The target is a four helix bundle protein from Flavobacteriaceae, possibly one domain of a larger chain. The site spans two helices and the acidic loop between them, with exposed aromatic side chains among polar ones.

Target sequence: MLTSGQIAQLNLWIEDTYGSPERLIQRLNELIYMLHYLEEEVFTQHEIQGAVETLKGLGRVLNWCGTEL

The starting binder is an antibody Fv: VH: EVKLVESGGGLVAPGGSLKLSCAASGFTISNSIMSWVRQTPEKRLEWVAYIIVSVNLTYYPDTVKGRFTISRDNAKNTLYLQMSSLKSEDTAIYYCIRFTGSSRYWGQGTTLTVSS VL: DVLMTQTPLSLPVSLGDQASISCRSSQTLLSSFGVTLLEWYLQKPGQSPKLLIYRVSNRASGVPDRFSGSGSGTDFTLKISRVEAEDLGVYYCFQPTPGTWTFGGGTKLEIK

This is the structural model for those sequences.
């Protein structure tokens, strides 16, 4: 479970680095694109899939409407 | 062995619709960037759509946006291109592409002709 | 949109000559991850295009070392050190940056 302090730090980091959760989501999707683009050069498809699933999970959480909290 | 086989091309009147298919084997499209690229009679190559399948994000150039839809069926390992409001300038060979790594896998193409 | 301008449109050569093909983009192809996304393809008659060069200068598997790519920013070059008959066809540059993909107009490499 994230603490109130961890949530505050996440909000500050998102605001300071990206400006909004939507901009962070866009950056995560660019990362996924690049992982697929580079897949066969350094990493296997299986190795890339693990990273993609983590980024996809974070992007899904960030897309959730905060008004429900 | 990676294989991509396009089908569904044909002759269509302006304003018509057509759906192209691309059957993939030798890999799972669910973990890929998949794309459609067309080649005009003048031999120009034009990108028409790509999809980041893992996150279901689709991208189109302005020339086809609103008229073409890229989609897939992961269970059938098949990519689709639904085309509507077809124009004569859409006449081309349509190639299905797996776009990953240092490899590019192209199908043999299927031909669309839009003619009155 | 990123415009890709390819010159020349036709390049007549004799076998054994050096050939040089230029590609210019309307904006930088350097991605936000520090990788420059510029590729070269060769299409022979009756075939699908085949990847020759990716990320400016990396040869795809099976591509002979007489092919070399160079450039940075917006200006890119494909060189063939000694043209062979199997090298004839149409060459395309291509930029696959996230969001929008663009091909160059093509350069036909043909015998004088």
């Amino acid at each position: 479970m994230l603490t109130s302090g961890q949530i505050a730090q996440l909000n500050l980091w998102i605001e300071d680095t990206y400006g909004s959760p939507e901009r962070l989501i866009q950056r995560l999707n660019e990362l996924i694109y690049m992982l697929h683009y580079l897949e066969e050069e350094v990493f296997t498809q299986h190795e890339i899939q693990g990273a993609v699933e983590t980024l996809k999970g974070l992007g899904r959480v960030l897309n959730w409407c905060g008004t429900e909290l | 062995e990676v294989k991509l086989v396009e089908s569904g091309g044909g002759l269509v009147a302006p304003g018509g619709s057509l759906k192209l298919s691309c059957a993939a084997s030798g890999f799972t499209i669910s973990n890929s960037i998949m794309s459609w690229v067309r080649q005009t009679p003048e031999k120009r190559l034009e990108w028409v759509a790509y999809i980041i399948v893992s996150v279901n994000l689709t991208y189109y150039p302005d020339t086809v946006k609103g008229r073409f839809t890229i989609s897939r069926d992961n269970a059938k390992n098949t990519l689709y291109l639904q085309m509507s409001s077809l124009k004569s300038e859409d006449t081309a060979i349509y190639y299905c592409i797996r776009f990953t790594g240092s490899s590019r896998y192209w199908g043999q193409g299927t031909t669309l002709t839009v003619s009155s | 949109d990123v415009l890709m301008t390819q010159t020349p449109l036709s390049l007549p050569v004799s076998l054994g000559d050096q050939a040089s093909i230029s590609c210019r983009s309307s904006q930088t192809l350097l991605s936000s991850f520090g990788v420059t996304l510029l590729e070269w393809y060769l299409q022979k008659p009756g075939q699908s295009p085949k990847l020759l060069i990716y990320r400016v200068s990396n040869r795809a598997s099976g591509v002979p070392d007489r092919f070399s790519g160079s450039g940075s920013g917006t200006d890119f070059t494909l060189k063939i050190s000694r043209v062979e008959a199997e090298d004839l066809g149409v060459y395309y540059c291509f930029q696959p940056t996230p969001g929008t993909w663009t091909f160059g107009g093509g350069t036909k490499l043909e015998i004088k």

All structures and binding outcomes here are computed, and none has been checked by experiment. Numbering runs sequentially along each chain. Antibody residues are marked heavy or light, and unmarked residues belong to the target.

Q: Round 1 tries heavy Phe99Val + heavy Gly101Ala + light Ser32Gly + light Arg55Lys. The phenylalanine and arginine rest against Tyr37, the glycine hydrogen-bonds backbone to backbone with His36 and Tyr37, and the serine bonds to Arg27. What happens?

A: The set is predicted to be harmless, and the start remains the running best. Valine, alanine and lysine all engage Tyr37, and the alanine backbone bonds to Glu40, perhaps offsetting lost bonds such as the one to Arg27.

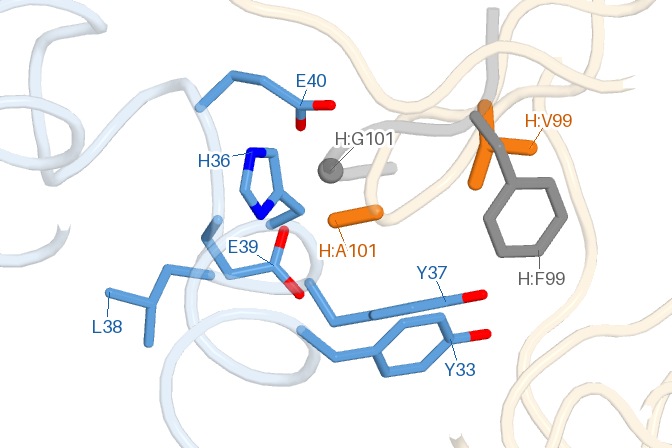
Heavy Gly101Ala + heavy Phe99Val near Tyr37 and Glu40, with old side chains gray, new ones orange and target residues blue. These views use one predicted model apiece and draw its polar contacts as dashes; only those that persist from model to model count as bonds in the text.

Q: Heavy Val55 leans on Lys56. What does heavy Val55Leu do?

A: Predicted binding is about the same, so valine stays. Leucine also reaches Asn29 and Ile32, without evident benefit here.

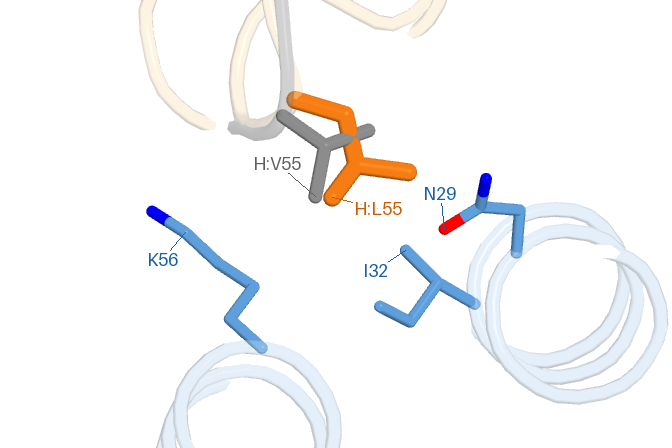
Heavy Val55Leu beside Asn29, Ile32 and Lys56.

Q: What about heavy Ser32Gly + heavy Tyr50Ser + heavy Gly101Leu? The serine grazes His36 and Gln45, the tyrosine meets Tyr33, and the glycine holds the target's backbone.

A: This variant is predicted to bind worse and cannot be placed reliably. Losing an aromatic contact or crowding a close backbone approach could be responsible.

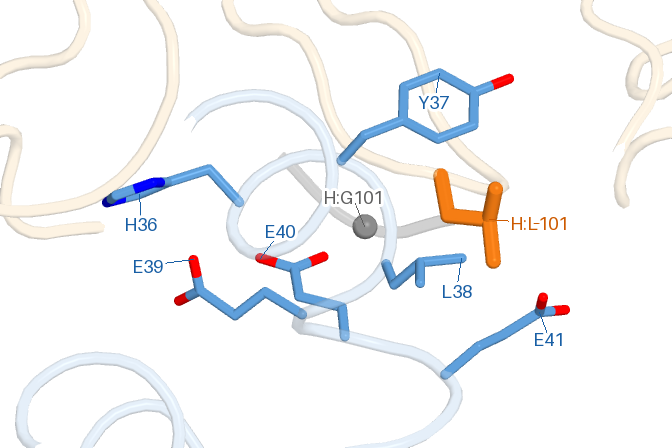
Heavy Gly101Leu near His36, Tyr37 and the acidic loop.

Q: Round 4 brings heavy Asn31Leu + heavy Phe99Leu + light Pro98Met. The asparagine contacts His36, Gln45 and Gln49, the phenylalanine Tyr37, and the proline Tyr33. How does it fare?

A: It is predicted to bind more tightly and becomes the running best. Heavy Leu31 trades a hydrogen bond to Gln49 for a backbone bond to Gln45, heavy Leu99 touches both Tyr33 and Tyr37, and light Met98 stretches across Asn29, Glu30 and Tyr33. Heavy Arg98 gains a salt bridge to Glu39. Broader packing may explain the shared gain.

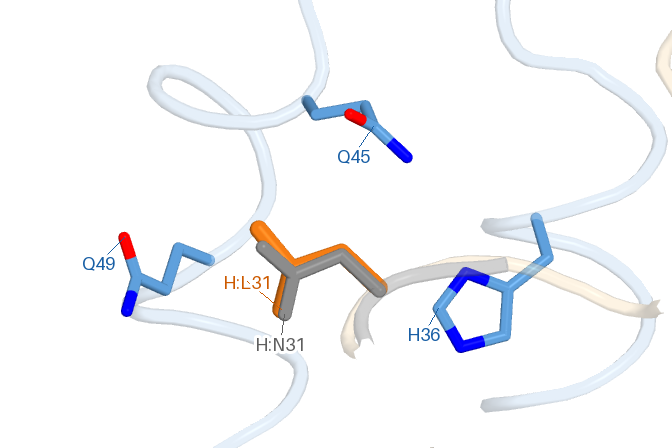
Heavy Asn31Leu beside His36, Gln45 and Gln49.

Q: What comes of round 5, heavy Ser54Glu + light Leu37Trp + light Gly99Tyr? The serine bonds to His36 and Lys56, the leucine covers Met34 and Tyr37, and the glycine has no stable partner.

A: The trio is expected to hurt and is dropped. No dependable complex emerges, so contacts cannot explain why.

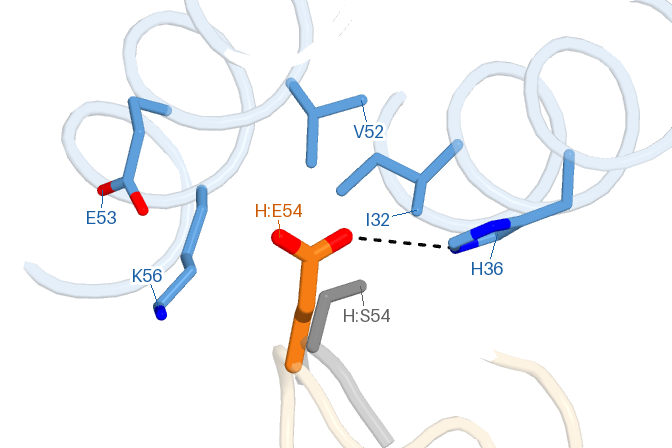
Heavy Ser54Glu near His36, Glu53 and Lys56.

Q: How about heavy Leu31Asn + heavy Leu99Phe + heavy Thr100Asp? The first leucine meets His36, Gln45 and Gln49, the second Tyr33 and Tyr37, while the threonine skims His36 and Tyr37.

A: The design is predicted to bind far worse, with no reliable placement. Aspartate may be repelled by the acidic loop, though the two reversions could also contribute.

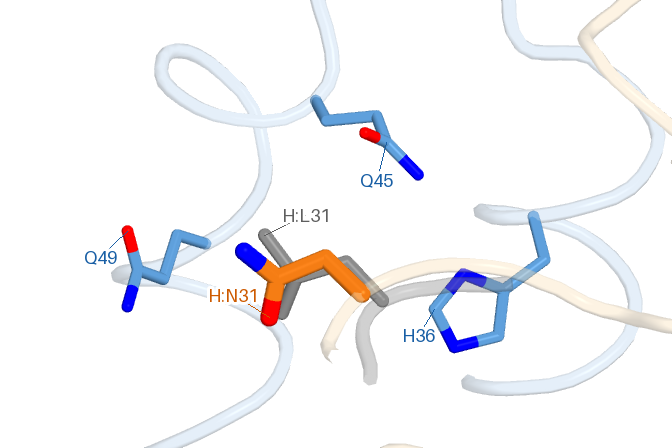
Heavy Leu31Asn, overlaid on the earlier pose, near His36, Gln45 and Gln49.

Q: Next is heavy Leu31Asn + heavy Ser32Asn + light Pro96Asn + light Met98Pro. Both heavy residues bond to Gln45, the proline backbone bonds to Tyr33, and the methionine spans Asn29, Glu30 and Tyr33. What follows?

A: These mutations are expected to reduce affinity. The Tyr33 bond survives, but bonds to Gln45, the Asn29 contact and the Glu39 salt bridge disappear, suggesting a looser hold on both helices.

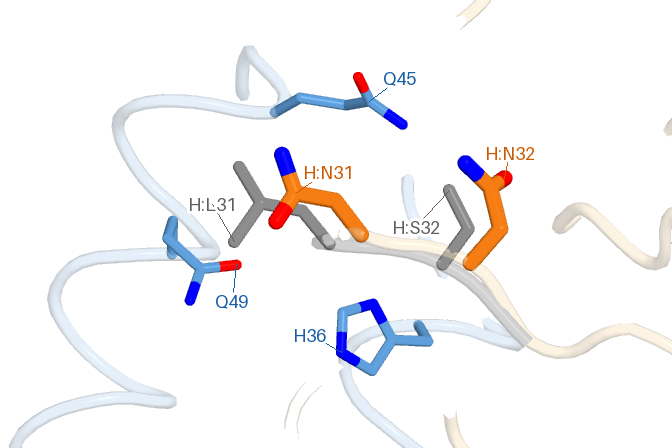
Heavy Leu31Asn + heavy Ser32Asn beside His36, Gln45 and Gln49.

Q: What do heavy Thr28Ile + heavy Thr100Ile + light Thr97Ile do? The first threonine bonds through its backbone to Gln45, the second brushes His36 and Tyr37, and the third brushes Tyr33.

A: Together they are predicted to be harmful. The main change is that heavy Ile100 presses against Glu40, plausibly a poor match of hydrocarbon and charge.

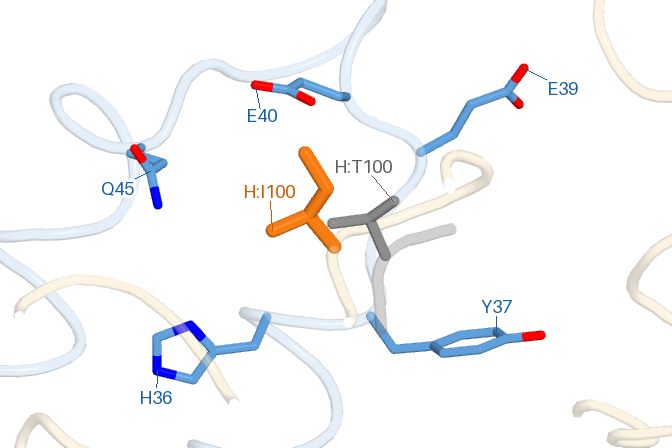
Heavy Thr100Ile near His36, Tyr37 and Glu40.

Q: Round 9 combines heavy Ser54Glu + heavy Thr100Arg + light Leu37Trp + light Gly99Tyr. The serine bonds to His36 and Lys56, the threonine skims His36 and Tyr37, the leucine covers Met34 and Tyr37, and the glycine lacks a partner. What is the result?

A: It is predicted to bind better, and all four enter the running best. Heavy Arg100 lies against Glu40, light Trp37 adds Tyr33 to its contacts, and light Tyr99 bonds to Glu30. Heavy Glu54 meets Val52, though near the like-charged Glu53. Only the arginine separates this from round 5, so it makes the difference here, probably by complementing the acidic loop.

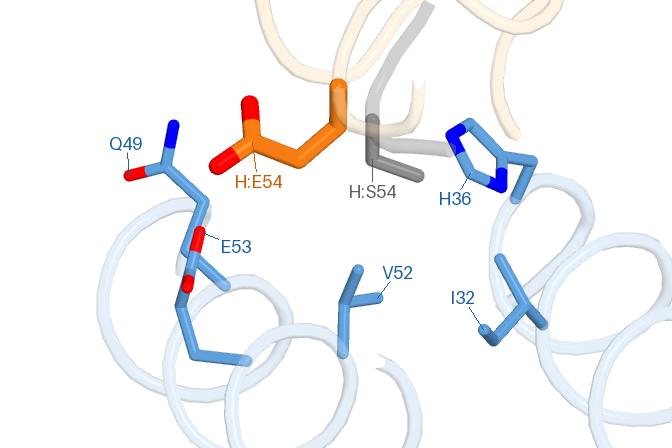
Heavy Ser54Glu near Gln49, Val52 and Glu53.

Q: What of heavy Val55Ile + heavy Gly101Ser + light Ser32Leu? The valine touches Ile32 and Lys56, the glycine bonds to the His36 backbone, and the serine grazes Arg27 and Glu30.

A: This set is predicted to bind much more weakly. Isoleucine adds Asn29, and the new leucine hardly reaches Arg27. Heavy Ser101 bonds to Tyr37 and Glu39, while heavy Leu31 loses packing against His36, Ile48 and Gln49. Replacing glycine may shift how the antibody sits, though that mutation is not isolated.

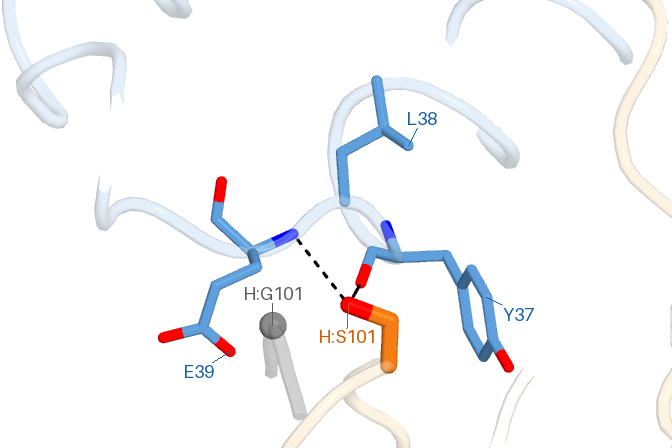
Heavy Gly101Ser near Tyr37, Leu38 and Glu39, with the old binder overlaid on the new pose.

Q: With heavy Val55 now against Ile32 and Lys56, what does heavy Val55Leu do?

A: It is expected to enhance affinity and joins the running best. Leucine adds Asn29, and neighboring heavy Glu54 gains a Lys56 salt bridge and a Gln49 hydrogen bond. That glutamate is absent in round 2, which may be why the same mutation is neutral there.

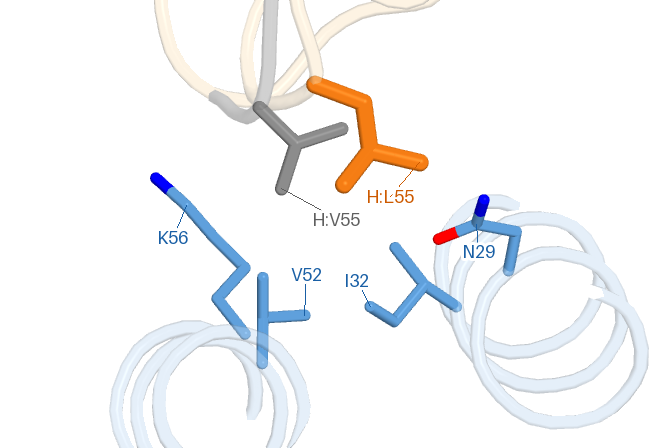
Heavy Val55Leu among Asn29, Ile32, Val52 and Lys56.

Q: How does heavy Leu31Met + heavy Leu99Tyr + heavy Ser103Arg fare? The first leucine contacts His36, Gln45 and Ile48, the second Tyr37, and the serine bonds to Glu40.

A: Predicted affinity holds level, and the running best stands. Methionine extends to Val52, tyrosine keeps Tyr37, and arginine pairs with Glu41, apparently an even exchange.

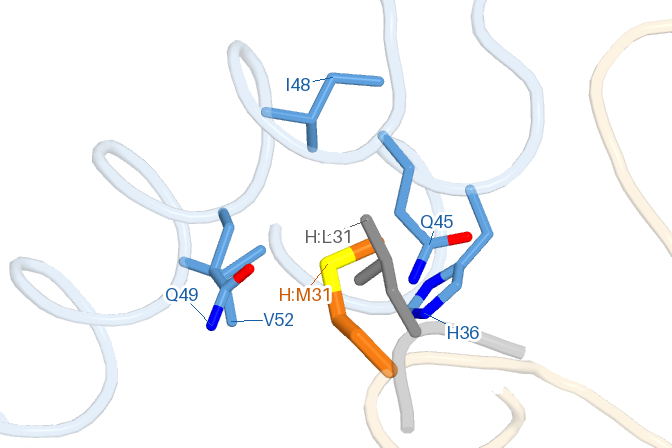
Heavy Leu31Met near Gln45, Ile48, Gln49 and Val52.

Q: Heavy Arg100 now only brushes His36, Glu40, Gln45 and Ile48. What happens with heavy Arg100Thr?

A: This is expected to hurt badly. Threonine also makes only glancing contacts, but heavy Leu31 and heavy Ile33 lose packing. Arginine likely attracts the acidic loop and helps seat its neighbors, since charge can act without close contact.

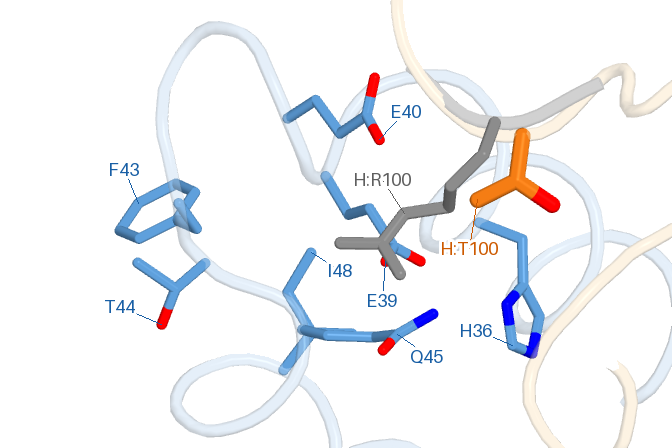
Heavy Arg100Thr near His36, Glu39 and Glu40.

Q: And heavy Ser103Ala + light Pro96Asn + light Thr97Gln? The serine bonds to Glu40, the proline backbone bonds to Tyr33, and the threonine grazes Tyr33.

A: They are predicted to be harmless but are not kept. The Tyr33 contacts persist, and the serine's lost bond seems dispensable.

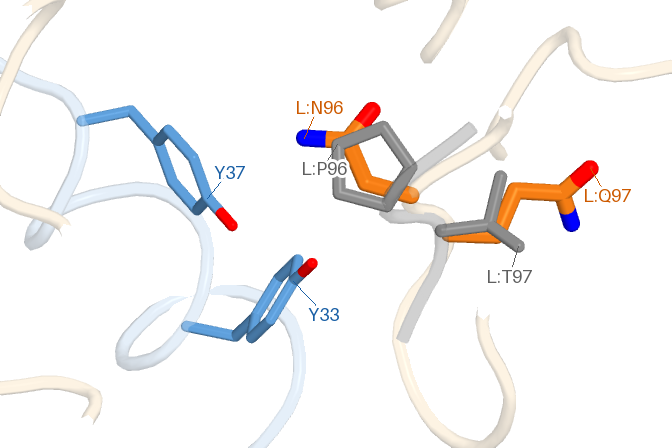
Light Pro96Asn + light Thr97Gln beside Tyr33 and Tyr37.

Q: What does light Pro96Asn do alone, given the proline's backbone bond to Tyr33?

A: Predicted binding is essentially unchanged, so proline stays. Asparagine makes the same bond, presumably because it needs only the backbone.

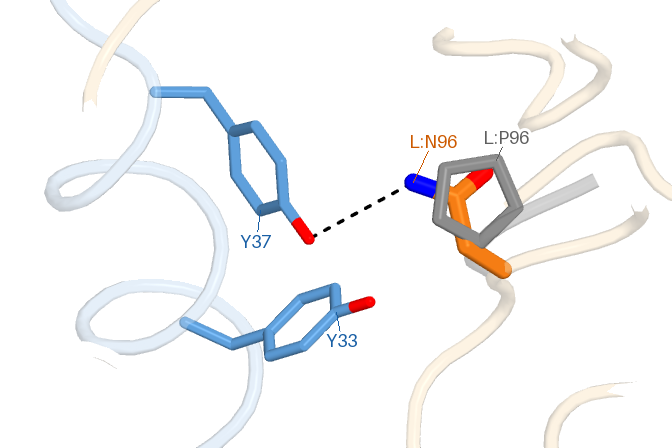
Light Pro96Asn beside Tyr33 and Tyr37.

Q: Round 16 tries heavy Ile52Val + heavy Glu54Asp + heavy Gly101Phe. The isoleucine lies against Tyr33, the glutamate contacts Gln49 and Val52 and forms a salt bridge with Lys56, and the glycine bonds to the His36 backbone. How does it turn out?

A: The variant is predicted to bind far worse and is set aside. Its placement is too uncertain to reveal new contacts. A bulky ring may not fit where glycine approaches the target, and the two shorter side chains may fall short of their partners.

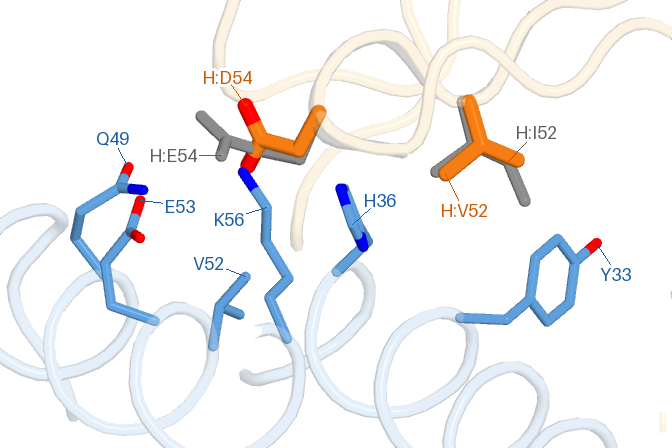
Heavy Glu54Asp + heavy Ile52Val, overlaid on the earlier pose, near Tyr33, Gln49 and Lys56.

Q: What comes of light Val35Phe + light Pro96Asn + light Thr97Gln? The valine rests on Met34, the proline backbone bonds to Tyr33, and the threonine skims it.

A: The combination is predicted to be helpful and is carried forward. Phenylalanine keeps Met34, the Tyr33 contacts persist, and light Ser32 bonds to Arg27. The larger ring may cover methionine better, since the other two mutations appear earlier in a neutral set, but it is never tested alone.

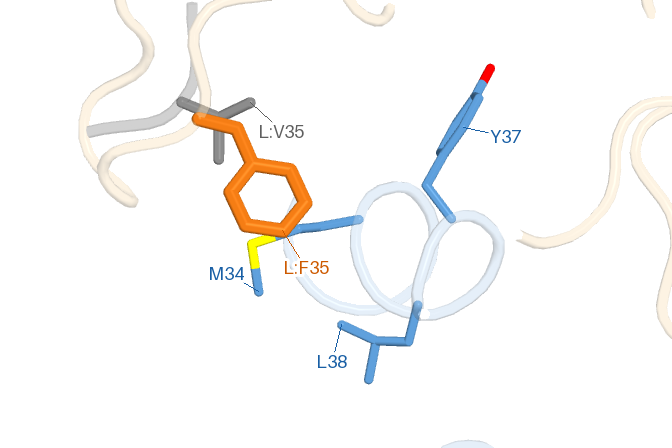
Light Val35Phe near Met34, Tyr37 and Leu38.

That design is the overall best, predicted to bind far better than the start: VH: EVKLVESGGGLVAPGGSLKLSCAASGFTISLSIMSWVRQTPEKRLEWVAYIIVELNLTYYPDTVKGRFTISRDNAKNTLYLQMSSLKSEDTAIYYCIRLRGSSRYWGQGTTLTVSS VL: DVLMTQTPLSLPVSLGDQASISCRSSQTLLSSFGFTWLEWYLQKPGQSPKLLIYRVSNRASGVPDRFSGSGSGTDFTLKISRVEAEDLGVYYCFQNQMYTWTFGGGTKLEIK

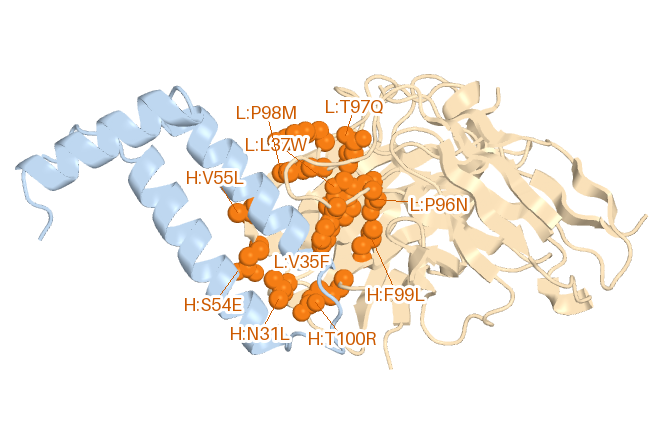
The final complex, with the target pale blue, the binder pale orange and side chains that differ from the start as orange spheres.

The predictions favor a hydrophobic and aromatic cover over Tyr33, Met34 and Tyr37, supplied by heavy Ile33, heavy Tyr50, heavy Leu99, light Phe33, light Phe35, light Trp37 and light Met98. Around it, they favor leucine or methionine at heavy 31 against Gln45 and Ile48, heavy Glu54 together with heavy Leu55 at Lys56, and a hydrogen-bonding partner such as light Tyr99 for Glu30.

The clearest preference is arginine at heavy 100, facing the acidic loop. Sets that put aspartate or isoleucine there are predicted to bind worse, as is the return to threonine. At heavy 101, glycine is the safest choice for approaching the target's backbone: alanine is tolerated, but every set with something larger there is predicted to bind more weakly.